Reading a nanobody interface with muconolactone Delta-isomerase, change by change

A histidine on a helix of muconolactone Delta-isomerase is the most distinctive residue of this site, and all three CDR loops of the starting nanobody reach it. Every structure and outcome here is a computed view of the interface, and none comes from the lab.

The target sequence is: MPHEYLVNIHIQVPASLPPSELDELRRRERDTAQHLAATGHLVRLWRVPGEWANWGLWRAENETELEALLSTLPLRPFMRITVHPTGPHPSDPLATGQ

The starting nanobody is: QVQLQESGGGLVQPGGSLRLSCAASGSTVSDLSFGWYRQDPGKGRELVALITTSGGTPYAGSVKGRFTISRDNAKNTVYLEMSSLKPEDTAVYYCNAVLYTYWDRGRVFWGQGTQVTVSS

Modelled complex:
């Protein structure tokens, strides 16, 4: 059964990166994220207001697979990432039996 | 609507090469995002490589530099060129495709899989 992870990502690109190159990377990032969402690996994504940062709920068999998934993101070289494993909680309001 | 058929698997010695194919029907290859995944018995599927509608080709770290994903729109086929194969690459390899839709984060289609065995 796959595990779930809360992943915090902060993005910072060099000022020297040409704007057209950044636009291309952002487009490819969205396409990659859409594929990962469709296949069930990226479950939810929230923007951190006022920052180029997000929280994501990810599914993977383990942290090694999670790193493999994250490494497919085109903006990975510019990310600072923290990973927080999560599990089911009996008081989860969305749990079966609510 | 979209059907995927993998081929090209087999038995190969360590250090060898294989080329997997994923033939698509029911939609043009350029409209789809494709992925190659692999699965050991009793484990979940592991992402290997993607080729997105914008043409980006991200790879899992374990295969970077050894595997290459590509598409041939004229043949409606996606390929995975595998080189420097290791026993750890032994798995059933699955092709998938995502057709993006408004409501479902894209419809997902899977092939039946092709076995790759790396053994002396």
């Amino acid at each position: 059964m796959p595990h779930e992870y809360l992943v915090n990502i902060h993005i910072q690109v060099p000022a020297s990166l040409p704007p057209s190159e950044l636009d291309e990377l952002r487009r490819r990032e969205r396409d990659t994220a859409q594929h990962l969402a469709a296949t069930g690996h990226l479950v939810r994504l929230w923007r951190v207001p006022g920052e180029w940062a997000n929280w994501g709920l990810w599914r993977a068999e383990n942290e090694t697979e999670l790193e493999a998934l994250l490494s497919t993101l085109p903006l990975r070289p510019f990310m600072r990432i923290t990973v927080h494993p999560t599990g089911p909680h009996p008081s989860d309001p969305l749990a079966t039996g609510q | 609507q979209v059907q995927l058929q993998e081929s090209g698997g087999g038995l190969v010695q360590p250090g060898g090469s294989l080329r997997l194919s994923c033939a698509a029907s029911g939609s043009t290859v350029s409209d789809l995002s494709f992925g190659w995944y692999r699965q050991d018995p009793g484990k979940g599927r592991e992402l290997v490589a993607l080729i997105t509608t914008s043409g980006g080709t991200p790879y899992a770290g374990s295969v970077k530099g050894r595997f290459t994903i590509s598409r041939d729109n004229a043949k409606n086929t996606v390929y995975l060129e595998m080189s420097s194969l290791k026993p750890e690459d032994t798995a059933v390899y699955y092709c998938n495709a995502v057709l993006y839709t408004y409501w479902d984060r894209g419809r997902v289609f899977w092939g039946q899989g092709t076995q790759v065995t790396v053994s002396s």

Numbering runs sequentially along each chain, without an antibody scheme. The histidine is target His35, which initially hydrogen bonds with binder Ser33 and Asn96 and lies against Leu50 and Val98. On the same helical stretch, CDR2 meets target Arg27 and Asp31, and CDR3 meets Gln34 and Ala38. Framework Leu47 rests on target Leu69 and Thr72. Each design is built on, and compared with, the best one so far, called the reference.

1. The change examined here is F34V, in CDR1. Predicted binding is essentially unaffected. Both the ring and the smaller valine only graze target His35, so there is little direct contact to lose. Binder Glu46 picks up target Ala68 and binder Leu50 picks up target Thr32, with no net benefit. The starting design remains the reference.

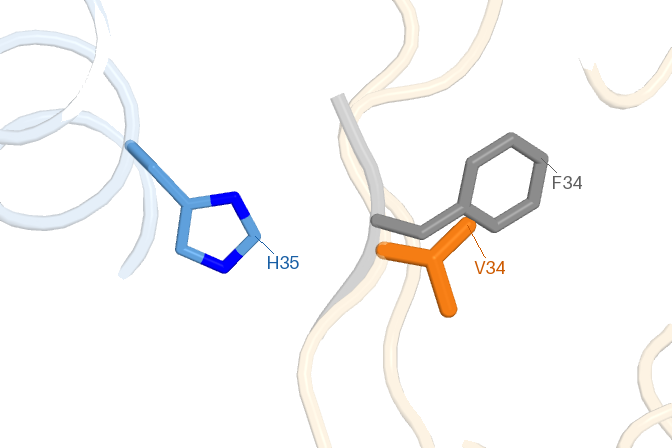
F34V beside target His35, with the old side chain in gray, the new one in orange and target residues in blue. Dashes in these pictures mark polar contacts in a single prediction; the description keeps to bonds found in a majority of the models.

2. In complex with the target, the CDR3 change Y100F is predicted to enhance affinity. The ring lies against target Gln34 before and after, and only the hydroxyl goes. That group makes no hydrogen bond to the target, so removing it may spare the cost of partly burying an unpaired polar group. Y100F is carried forward.

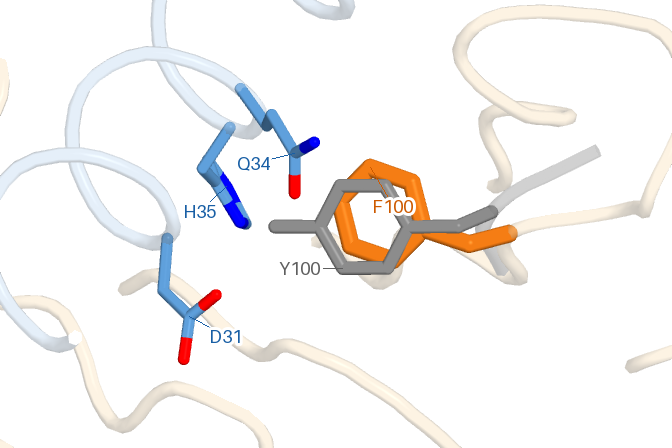
Y100F with target Asp31, Gln34 and His35.

3. With P58E in CDR2, the predicted interface is far better than that of the reference. Proline touches only target Thr72. Glutamate keeps that contact, reaches Pro74 and forms a salt bridge with target Arg28. Elsewhere, binder Leu50 gains target Thr32 and binder Ser54 hydrogen bonds to target Arg27. The likely explanation is a side chain long enough to pack with its methylenes while pairing its charge with the arginine. This becomes the reference.

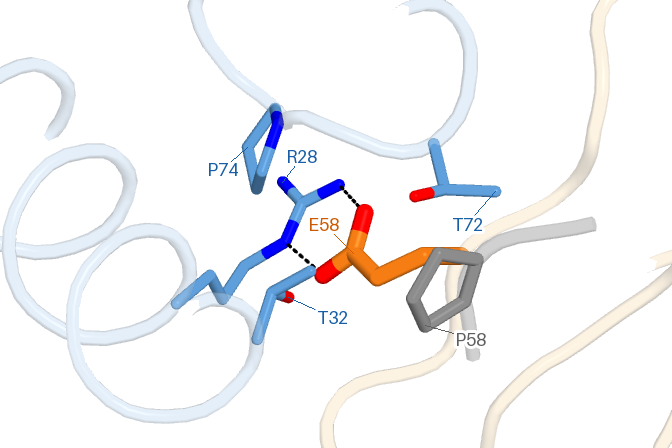
P58E with target Arg28, Thr32, Thr72 and Pro74.

4. Next is S54G, also in CDR2, which enhances modelled binding. Serine hydrogen bonds to target Arg27 and Asp31, whereas glycine just brushes Asp31, so the contacts do not explain the gain. Possibly glycine lets the loop turn more comfortably, and exposed hydrogen bonds that compete with water are worth little. S54G is kept.

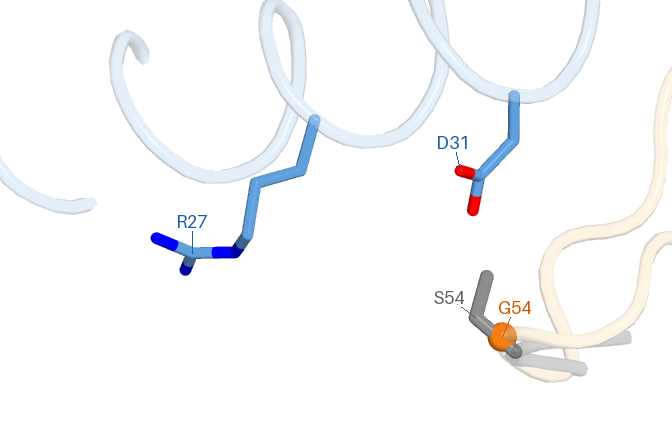
S54G with target Arg27 and Asp31.

5. The combination S33T/V98A/F100M is expected to reduce affinity sharply. In the reference, CDR1 Ser33 hydrogen bonds to target His35, while in CDR3 Val98 covers His35 and Ala38 and Phe100 covers Gln34. The variant cannot be placed reliably on the target. Added branching, a shorter side chain and a lost ring could each disturb the fit along this helix, and their effects cannot be separated. The reference stands.

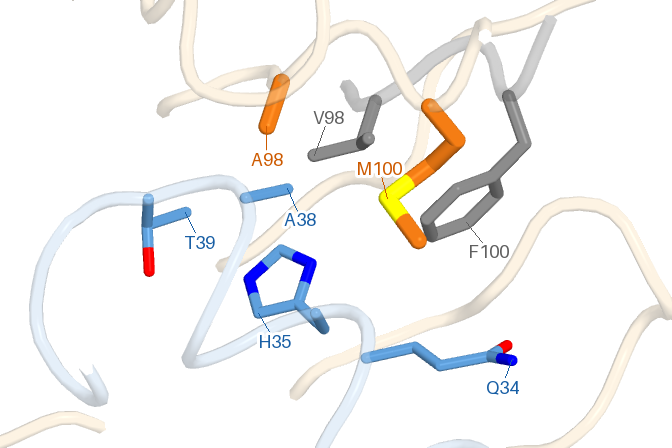
V98A and F100M with target Gln34, His35, Ala38 and Thr39.

6. For E58A/F100P/Y102S, the computed interface is far worse than that of the reference. Ala58 still touches target Thr72 but loses Pro74 and the Arg28 salt bridge. In CDR3, Pro100 trades ring packing on target Gln34 for a backbone hydrogen bond, and position 102 has no lasting target contact either way. Framework Tyr37 gains packing and a hydrogen bond with target Thr39, which does not compensate. The lost charge pair is a suspect, though this design cannot isolate it. All three changes are dropped.

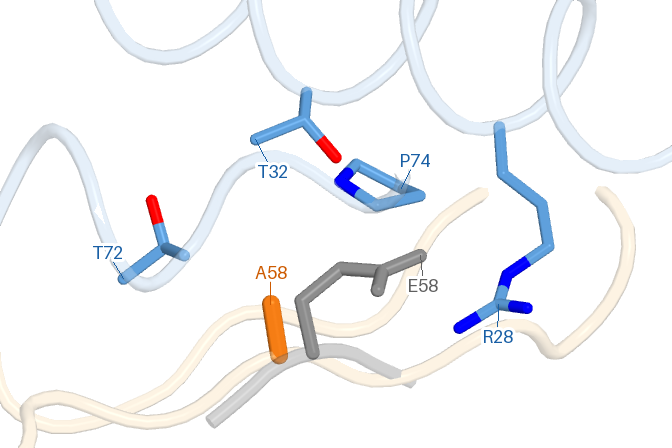
E58A with target Arg28, Thr32, Thr72 and Pro74.

7. Now consider F34P alone. Predicted binding is greatly diminished, and no trustworthy complex emerges. Binder Phe34 hardly meets target His35, and valine was tolerated here, so lost contact is a poor explanation. Proline may instead alter the backbone next to binder Ser33, at least in this sequence context. The reference is unchanged.

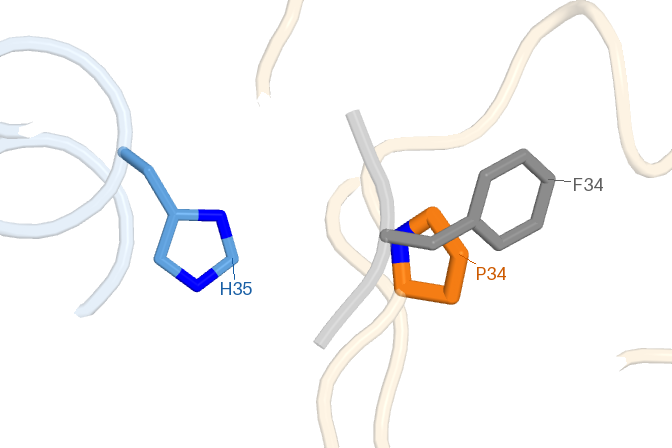
F34P beside target His35.

8. The CDR2 change G56S is predicted to reduce affinity. Glycine only skims target Arg28, while serine packs against it and adds a hydrogen bond to target Arg27. The contacts look richer and so do not account for the decline, although the loop as it stands may prefer glycine's flexibility. The change is not adopted.

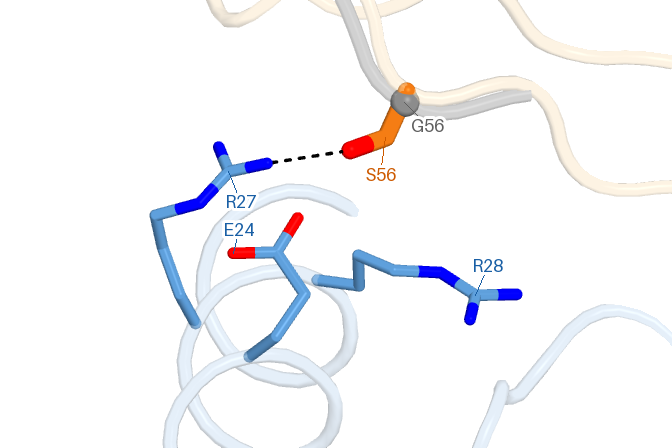
G56S with target Glu24, Arg27 and Arg28.

9. With E58A alone, the modelled interface is far worse than that of the reference. Alanine has neither the charge to pair with target Arg28 nor the length to span Thr72 and Pro74, and the nanobody no longer settles into a dependable position. This isolates one change from design 6 and supports Glu58 as an anchor. Glutamate stays.

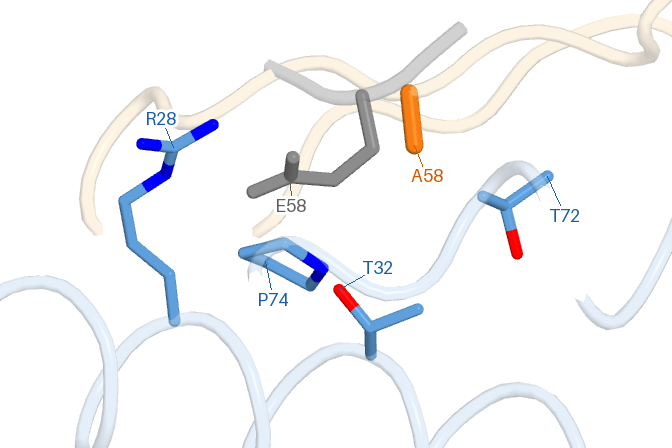
E58A on its own, with target Arg28, Thr32, Thr72 and Pro74.

10. Here F34P/G56S/T57A is examined, and predicted binding is enhanced. Pro34 only grazes target His35, Ser56 packs against target Arg28, and Ala57 gives up threonine's faint contact with that arginine. Binder Tyr37 gains packing and a hydrogen bond with target His41, and binder Thr52 gains target Thr32. Meanwhile binder Glu58 leaves target Thr72, and binder Asn96 and Val98 lose their hold on His35. The nanobody seems to sit a little differently. F34P and G56S each hurt alone and T57A is never tested alone, so the credit belongs to the combination, which becomes the reference.

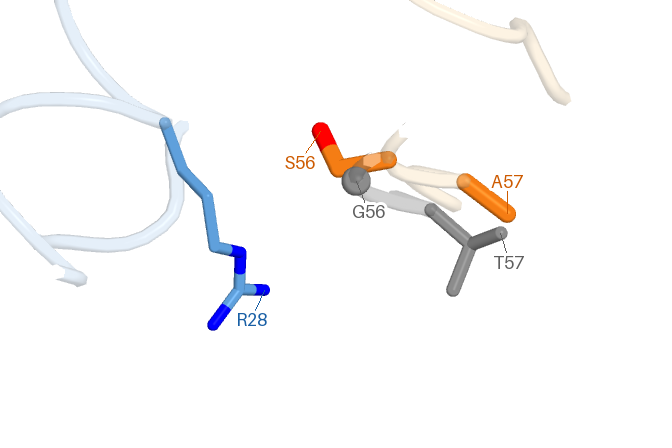
G56S and T57A beside target Arg28.

11. The CDR2 set L50T/T52S/Y59W is expected to reduce affinity severely. In the reference, Leu50 lies on target His35, Thr52 on Asp31 and Thr32, and Tyr59 lightly touches Ser71 and Thr72. The variant yields no credible binding arrangement. Shrinking two packing residues may leave gaps, or the larger tryptophan may fit poorly. None of the three is kept.

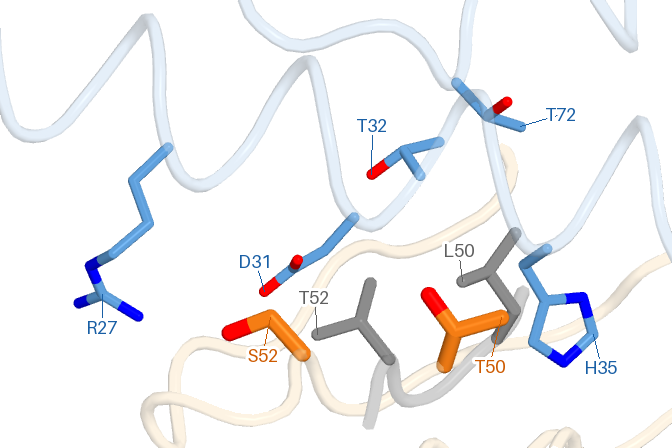
L50T and T52S with target Arg27, Asp31, Thr32, His35 and Thr72.

12. With T53I in CDR2, the predicted interface is about equal to that of the reference. Threonine hydrogen bonds to target Gln34, while isoleucine has no hydroxyl and makes only glancing contact with Asp31 and Gln34. That hydrogen bond appears dispensable. The reference keeps threonine.

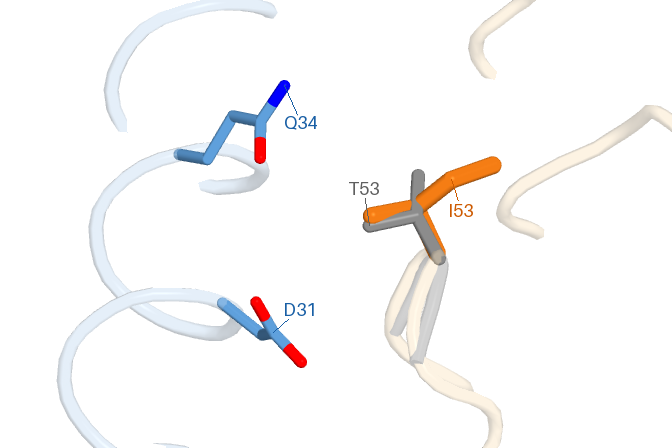
T53I with target Asp31 and Gln34.

13. The next change is T28S in CDR1, which leaves computed binding much as it was. Neither side chain holds a contact with the target, so removing a methyl group here plausibly matters little. The reference carries on unaltered.

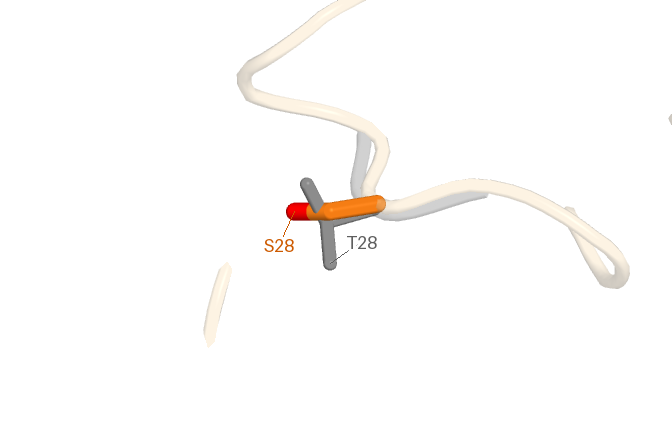
T28S, with no target residue close enough to be drawn.

14. In the complex, the CDR2 change S56E is predicted to reduce affinity. Glutamate keeps serine's packing on target Arg28 and adds a salt bridge to target Arg27, so the contacts alone do not explain the loss. Repulsion from nearby target Glu24 or binder Glu58 might offset the new pair. As in design 8, reaching Arg27 from this position brings no benefit. Ser56 stays.

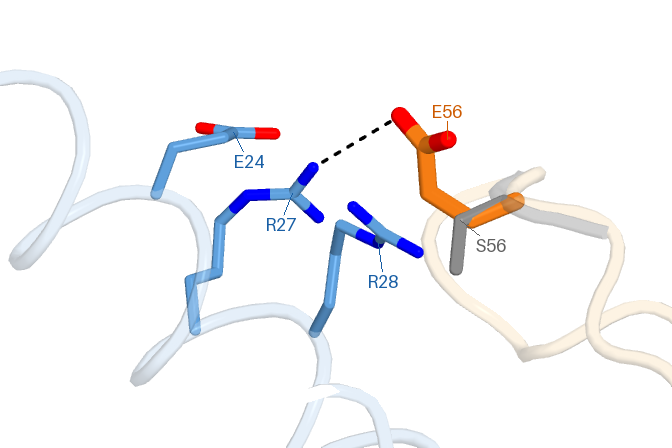
S56E with target Glu24, Arg27 and Arg28.

15. For L50I/E58D/V108I, the modelled interface is far worse than that of the reference. Before the changes, Leu50 rests on target His35, Glu58 pairs with Arg28 and touches Pro74, and CDR3 Val108 lies against Thr39. Afterwards the complex is too uncertain to interpret. Aspartate keeps the charge but may fall short of the arginine, and either isoleucine could fit badly. These conservative-looking changes are all dropped.

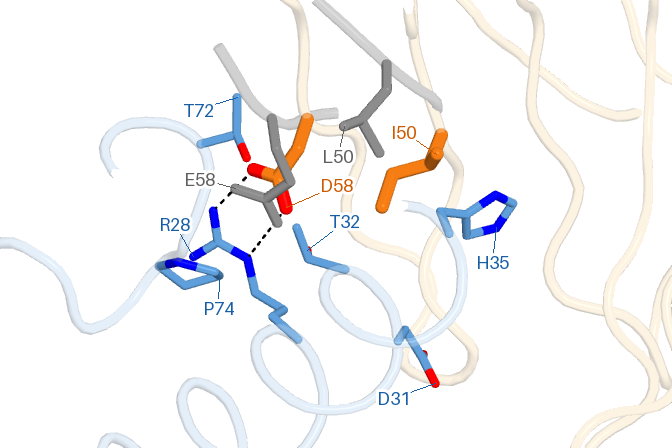
L50I and E58D with target Arg28, Asp31, Thr32, His35, Thr72 and Pro74.

16. Here E58D/Y59R/N96S is examined. Predicted binding is greatly diminished, with no reliable placement on the target. Tyr59 only brushes target Ser71 and Thr72, and CDR3 Asn96 only brushes Thr39, so the Glu58 salt bridge is the main contact at stake. Aspartate's shorter reach would fit both this result and design 15, but E58D is never isolated, and Arg59 also brings positive charge toward a site bearing arginines. The reference holds.

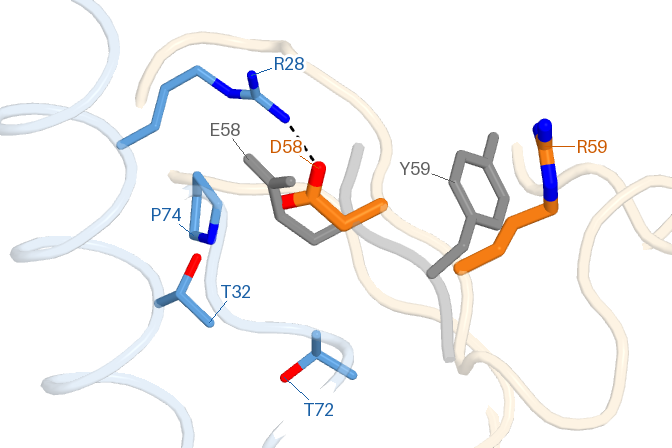
E58D and Y59R with target Arg28, Thr32, Thr72 and Pro74.

The best overall is design 10, which carries F34P/S54G/G56S/T57A/P58E/Y100F. Its interface is confidently modelled and predicted to be far better than the starting one.

Its sequence is: QVQLQESGGGLVQPGGSLRLSCAASGSTVSDLSPGWYRQDPGKGRELVALITTGGSAEYAGSVKGRFTISRDNAKNTVYLEMSSLKPEDTAVYYCNAVLFTYWDRGRVFWGQGTQVTVSS

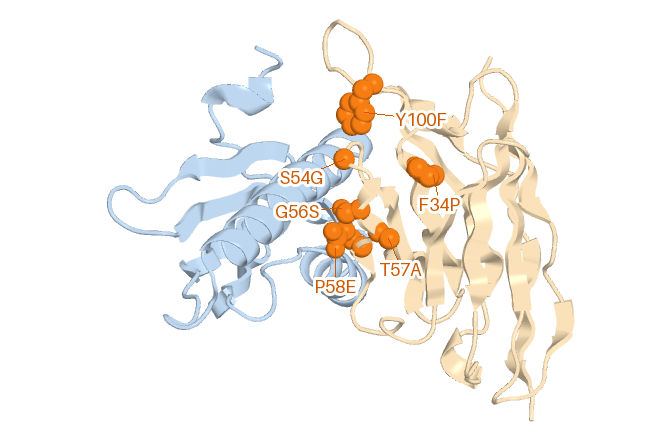
The whole final complex, with the target in pale blue, the binder in pale orange and side chains that differ from the start as orange spheres.

For this target, the predictions most clearly favor glutamate at binder position 58, with the charge and length to pair with target Arg28 and lie against Pro74. They also favor phenylalanine over tyrosine at 100, covering target Gln34 and Ala38, and glycine over serine at 54. Pro34, Ser56 and Ala57 are supported only as a set.

The central helix is held by a hydrogen bond from binder Ser33 and packing from Leu50 at target His35, with compact side chains alongside: binder Thr52 on target Asp31 and Thr32, Val98 on Ala38, and Val108 on Thr39. These positions are only varied in groups, so keeping them is prudent, though none is shown to be essential. The framework contributes too, with binder Tyr37 hydrogen bonding to target His41 and hydrophobic Leu47 on target Leu69 and Thr72. Binder positions 28 and 53 tolerate the changes tried.

The predictions argue against shortening Glu58, adding a second glutamate at 56, introducing Pro34 or Ser56 alone, and reshaping several packing residues at once. Extra polar contacts with target Arg27 are no reliable route to better predicted binding.